Side-chain changes in a minibinder against a bacterial YdhG-like domain

Target, from a YdhG-like domain-containing protein: MQKTPPAANPDAYVEGLCGWQQEFVIALRRAARSIPAEEVVKWGHLVYLSNGPAFLIRAEAHRVLFGFWRGQRLLDIEPRLKPGGKYEMATLELLEGMSVSAATARKLVKQAVELNETVGDPTRIAPRPKRAKKAAKKTPPRVSKKTIRKRR

Starting binder, 72 residues: MLSEEELREVREMFERELKEALKSGKKEDLQYAIYVLEQIAGMGGDPRVEKILEELKEKYAKQIEEVLRRNQ

Backbone model:
């Protein structure tokens, strides 16, 4: 049985993938790196944070998910986004053989981050938008638990 | 729809995250974890994932209530 333990960091997550799912994740991750967001592995996903979570990437056996906390506001950019989950979440489900252009992926991630900066953290009741400088000052926890588990 | 193996992995991951938030004892950490897990549970369209989360929330209901009320 090939059981994948939880990945310790984003590079490890991607390295543990294979096939067409890995190719999608690499391409989407390239777009995600074009914007200033913190990249973490959480809940089995690549999660991107800027004043709260903005979007995520997850590989599954039969699909790759490109999910957006405020994805319902991004339908003009990518009409294939499907509302799902609670509130404004919408997700692009990528099956083998589908595609998403680098330009579209970059637009999606840029807008997702801008929405968090202007509307606020989607995991809290959004108050009036705050200036990005306050959000930038509150750095997320350092990735202190990225220590490699070398013990056997 | 997710495979049986994938459902098992999701259950393990959800439970690990919930227990970690409970251990922190902070209301904000627990609320954040539950909120995010609810978003993730619904995004894939498989109702069995949402059921898993509800079962976990029931399993730990007393601990959840204690943490949420402790900072009142």
């Amino acid at each position: 049985m090939q059981k994948t333990p939880p990945a310790a960091n984003p590079d490890a997550y991607v390295e543990g993938l294979c096939g067409w799912q890995q190719e999608f994740v690499i391409a989407l991750r390239r777009a995600a790196r074009s914007i200033p967001a913190e990249e973490v592995v959480k809940w089995g996903h690549l999660v991107y944070l800027s004043n709260g979570p903005a979007f995520l990437i997850r590989a599954e056996a039969h699909r790759v998910l490109f999910g957006f906390w405020r994805g319902q506001r991004l339908l003009d950019i990518e009409p294939r986004l499907k509302p799902g989950g609670k509130y404004e979440m919408a997700t692009l489900e990528l099956l083998e053989g589908m595609s998403v252009s680098a330009a579209t992926a970059r637009k999606l991630v840029k807008q997702a981050v801008e929405l968090n900066e202007t509307v606020g953290d989607p995991t809290r009741i959004a108050p009036r938008p705050k200036r990005a400088k306050k959000a930038a000052k509150k750095t997320p926890p350092r990735v202190s638990k990225k220590t490699i588990r070398k013990r056997r | 729809m997710l495979s049986e193996e994938e459902l098992r992995e999701v259950r393990e991951m959800f439970e690990r995250e919930l227990k970690e938030a409970l251990k922190s004892g902070k209301k904000e950490d627990l609320q954040y974890a539950i909120y995010v897990l609810e978003q993730i549970a619904g995004m894939g369209g498989d109702p069995r994932v949402e059921k898993i989360l509800e079962e976990l929330k029931e399993k730990y209901a007393k601990q959840i209530e204690e943490v949420l009320r402790r900072n009142q």

The site comprises target strands bearing L56, E60, R63 and T91, loops bearing W43, W69, K86 and M89, and helical T123. The binder meets it mainly with its first two helices. All structures, and all gains, losses and neutral effects, are computed rather than measured. Each design modifies the template, the best binder so far, and is compared with it.

The first design introduces M13W and E17L. The pair is predicted to hurt binding severely. In the template's first helix, M13 rests against target G44, while E17 pairs with target K42 and touches target W43. The variant has no reliable pose, so neither the added bulk nor the lost charge can be singled out.

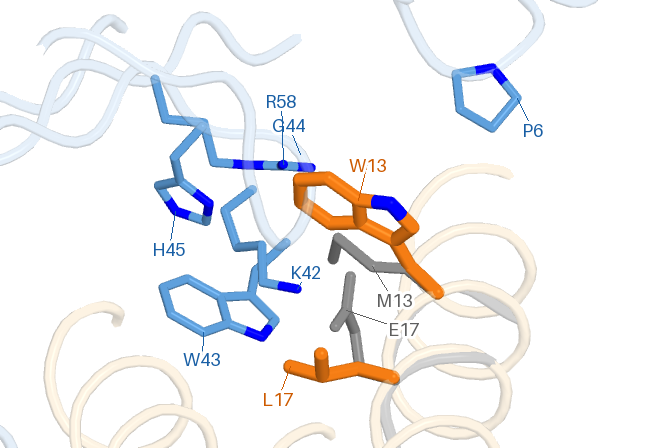
M13W and E17L overlaid on the template pose near target K42, W43 and G44, with old side chains gray, new ones orange and target residues blue. Dashes in these pictures mark polar contacts in a single prediction; the text follows the consensus of the predictions, so the two can differ.

The L2F and E6R variant shows greatly reduced predicted binding. Binder L2 normally lies against target E60, and binder E6 hydrogen-bonds to the backbone of target A61. Larger side chains may fit this edge poorly, but the model finds no dependable placement to confirm it.

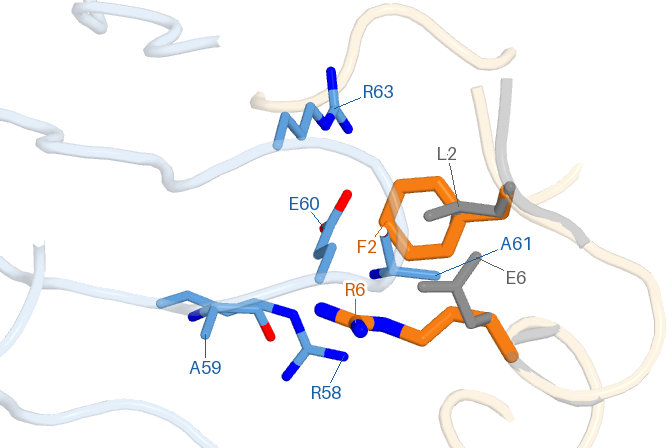
L2F and E6R overlaid on the template pose near target E60, A61 and R63.

Given D46E and E58G, computed binding stays about level. Neither binder position contacts the target steadily, before or after. The salt bridges from binder E17 to target K42 and binder E38 to target K86 disappear, suggesting that they contribute little. The template is retained.

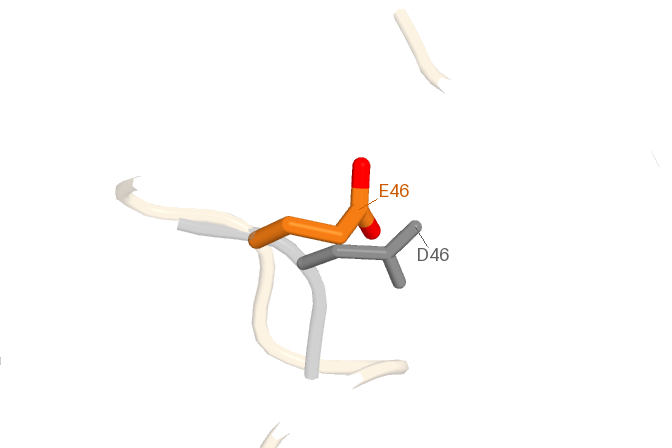
D46E, with no target residue close enough to be drawn.

With E17A and E38V, predicted binding goes down. Both glutamates pack against the target, at W43 and K86 respectively, and shorter replacements may sacrifice that contact. This remains uncertain because the variant has no trustworthy pose.

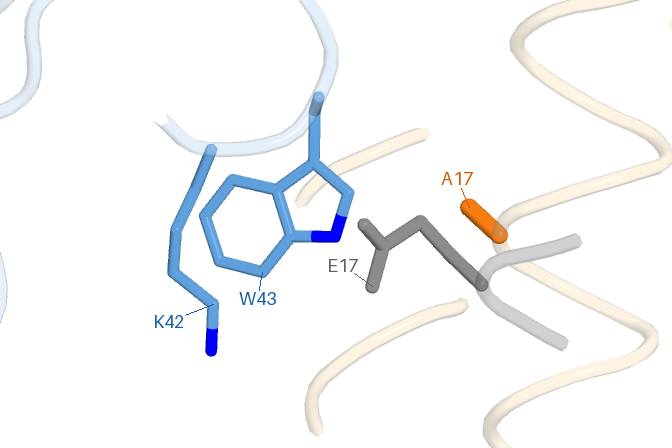
E17A beside target K42 and W43.

When E5N and R16A are introduced, the modelled complex is about as tight as before. Binder position 5 has no steady target contact in either form, and R16 only grazes target P6. The bridge from binder E38 to target K86 again vanishes without evident cost. The template stands.

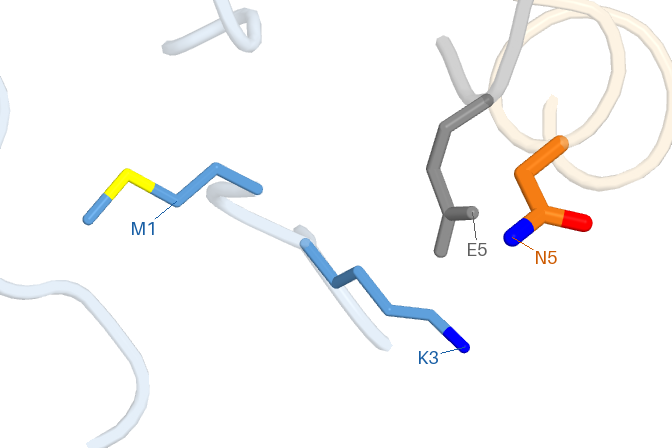
E5N near target M1 and K3.

The next design combines I34L and V36I in the second helix. These changes are predicted to help binding. Position 34 makes no steady target contact. Position 36 keeps its contact with target W43 but loses target T123, and binder E17 loses its salt bridge. The larger isoleucine may fit the tryptophan better, although the two changes cannot be separated. This design becomes the template.

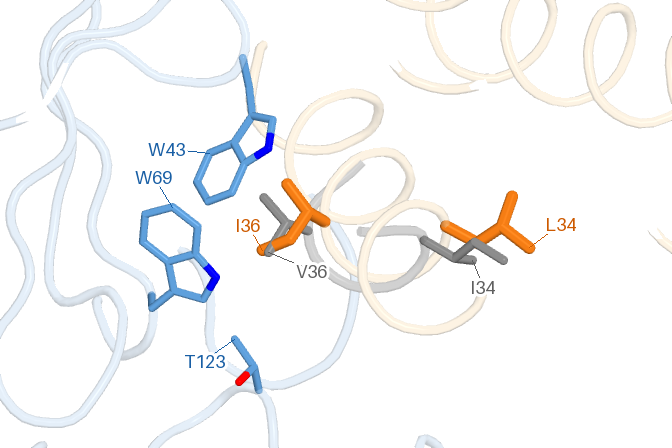
V36I and I34L with target W43, W69 and T123.

The I40L variant shows greatly improved predicted binding. Isoleucine contacts target W43 and H45, whereas leucine here contacts only W43. Elsewhere, binder Y35 gains target W69 and binder E38 packs against target K86, while binder Q39 loses target Y87. Leucine branches farther from the backbone and favors helices, so it may seat the second helix better. I40L is carried forward.

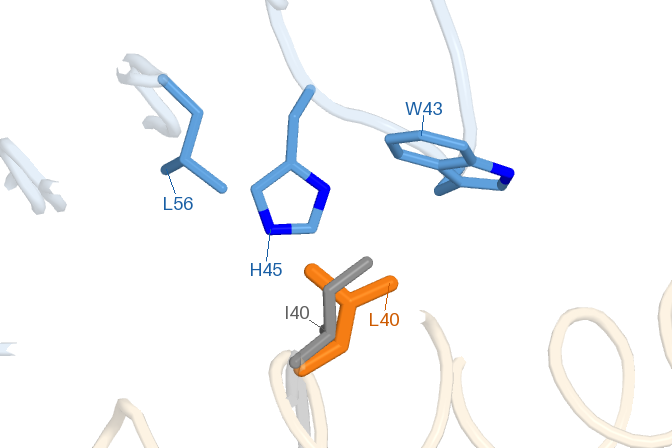
I40L beside target W43, H45 and L56.

Given M43R, computed binding drops sharply. Binder M43 nestles among target L56, L65, M89 and T91, and its backbone hydrogen-bonds to T91. Arginine yields no convincing pose, probably because this largely nonpolar pocket cannot accommodate its bulky, charged tip.

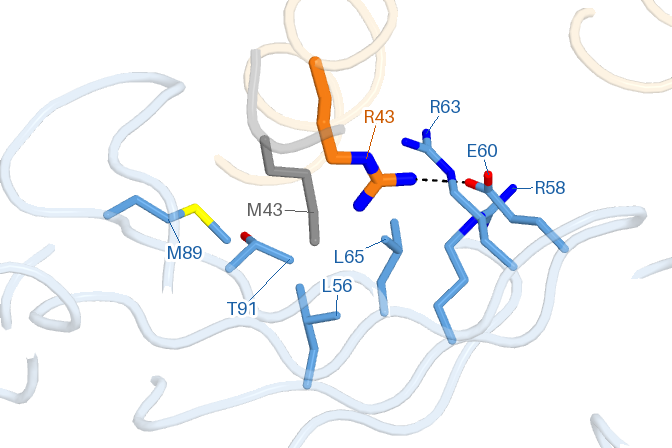
M43R among target L56, R58, L65, M89 and T91.

With Q39D and M43W, predicted binding falls steeply. Binder Q39 packs against target K86 and M89 and hydrogen-bonds to the K86 backbone. The shorter aspartate keeps M89 but gives up K86, bonding to target W69 instead. The new tryptophan keeps target L56 and M89 but exchanges L65 and T91 for G67 and W69, suggesting that the ring cannot sit where methionine does. Either change could be responsible.

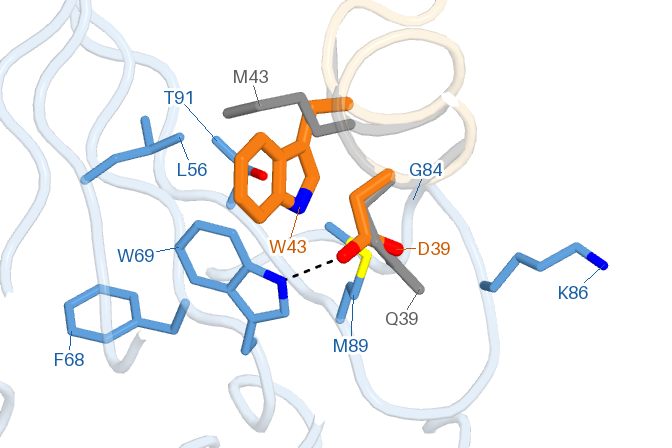
M43W and Q39D with target L56, W69, K86, M89 and T91.

When E17K and L40K are introduced, the modelled complex is much weaker. Both template residues lie against target W43. No reliable pose emerges, but charging position 40 plausibly spoils a hydrophobic contact, and the charge reversal at position 17 may also matter.

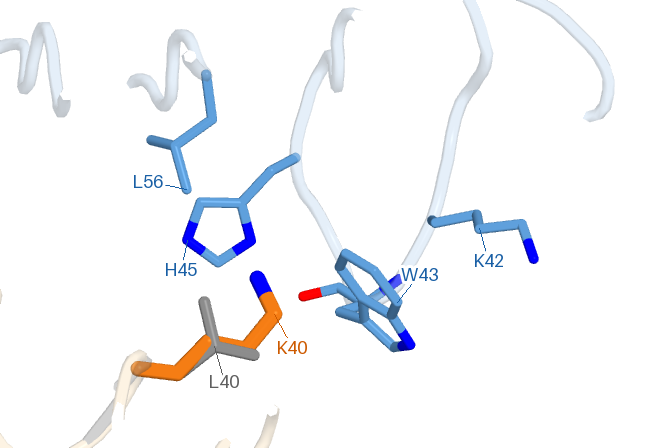
L40K overlaid on the template pose near target K42, W43, H45 and L56.

The next design carries Y32K alone. It is predicted to hurt binding. Tyrosine spans target W43 and T123, while lysine retains only T123. Binder I36 picks up target W69 and T123, but binder Y35 loses W69 and binder M43 loses its packing against target T91. The broad ring may help position the helix.

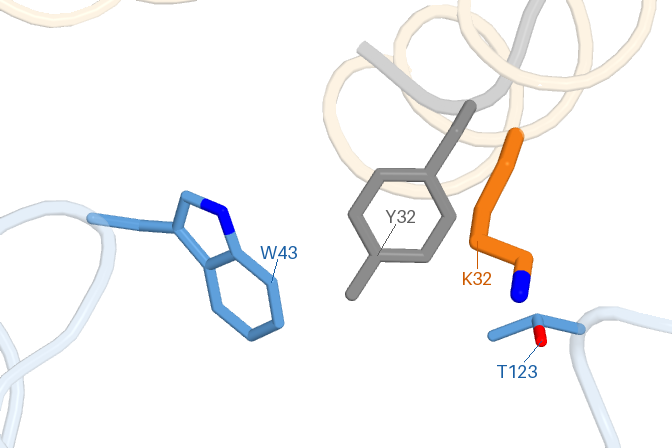
Y32K near target W43 and T123.

The Y32H and Y35L variant shows reduced predicted binding. Histidine gains a hydrogen bond to target T123 but loses target W43. Binder Y35 normally contacts target W69, Y87 and T123 and hydrogen-bonds to the backbone of target P122, whereas leucine keeps only T123. Binder Q39 also trades its bond to target K86 for one to W69. The new polar contacts apparently cannot replace what the tyrosines provide.

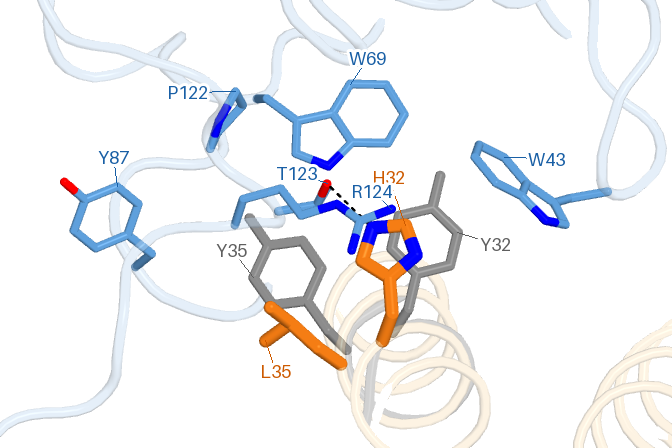
Y32H and Y35L with target W43, W69, Y87, P122 and T123.

Given E28D and M43F, computed binding drops substantially. Binder position 28 has no steady target contact either way. Phenylalanine keeps the backbone bond to target T91, but its packing moves from target L65 and T91 toward G67, F68 and W69. Binder Y35 loses target W69, and binder Y32 loses target W43. As with tryptophan, a rigid ring seems a poor substitute for flexible methionine, though E28D is not tested separately.

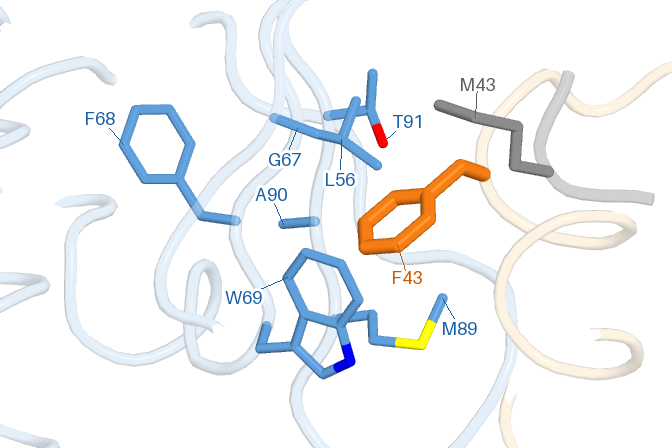
M43F among target L56, G67, F68, W69, M89 and T91.

With Y35M and Q39W, predicted binding goes far down. Methionine keeps target W69 and T123 and adds M89, but loses Y87 and the P122 hydrogen bond. Tryptophan leaves target K86 and reaches L56, G67, F68, W69 and T91. The binder shifts, losing its contacts with target K3, E60 and A61. The large ring may gain local packing at the expense of the overall fit.

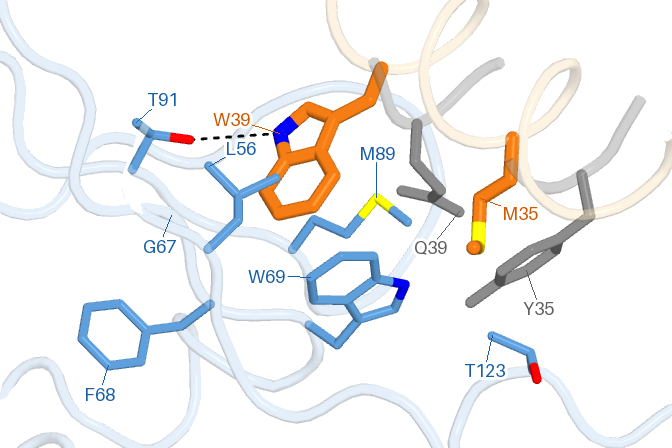
Y35M and Q39W with target L56, F68, W69, M89, T91 and T123.

When L2D and V10S are introduced, the modelled complex is tighter. Aspartate gives up leucine's contact with target E60, and serine, like valine, only brushes target R58. Binder E6 now packs against E60, despite their like charges. These contacts do not explain the gain. Both changes enter the template.

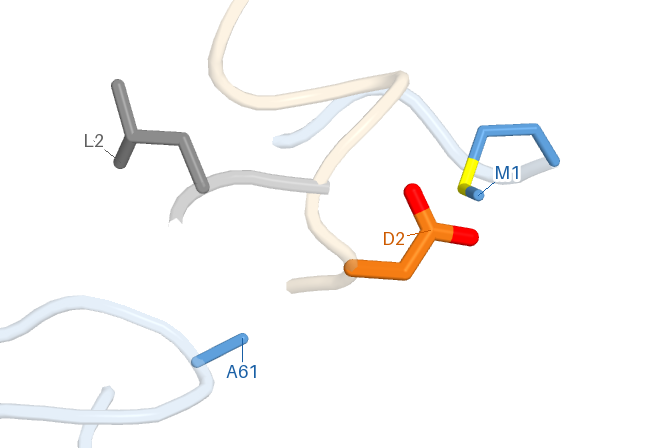
L2D near target M1 and A61, with the previous binder overlaid on the new pose.

The next design pairs E17D with E38L. The changes are predicted to hurt binding severely. Aspartate keeps target W43 and adds a salt bridge to target R58, while leucine still touches target K86. Binder I36 gains target W69, but the pose shifts. The local contacts offer no clear reason for the decline.

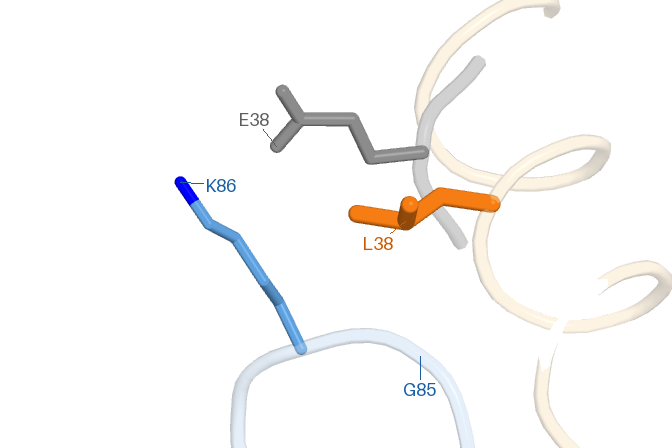
E38L beside target G85 and K86.

The best design carries L2D, V10S, I34L, V36I and I40L. It has a confidently modelled interface and is predicted to bind far better than the starting binder.

Final binder: MDSEEELRESREMFERELKEALKSGKKEDLQYALYILEQLAGMGGDPRVEKILEELKEKYAKQIEEVLRRNQ

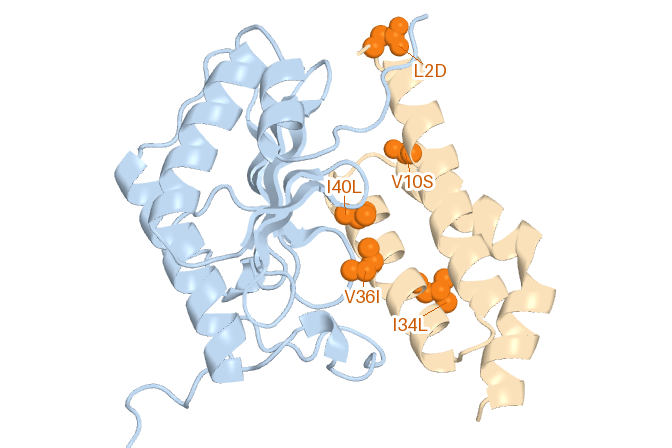
The final complex, with the target pale blue, the binder pale orange and side chains that differ from the start as orange spheres.

The predictions favor an interface carried by the binder's second helix. Aliphatic I36 and especially L40 suit target W43, and flexible, uncharged M43 suits the pocket of target L56, L65, M89 and T91. Tyrosine is favored at 32, against target T123, and at 35, where it spans target W69, Y87 and P122. Binder Q39 reaches the target K86 backbone, while the backbones of binder G42 and G44 bond to target G85 and R63.

Polar residues are acceptable at binder positions 2 and 10. E6, M13, E17 and E38 are best retained, although the evidence comes only from paired changes and the salt bridges of E17 and E38 appear dispensable. The predictions disfavor lysine at 32 and arginine at 43 and, less directly, lysine at 40, aromatic rings at 43, and aspartate or tryptophan at 39.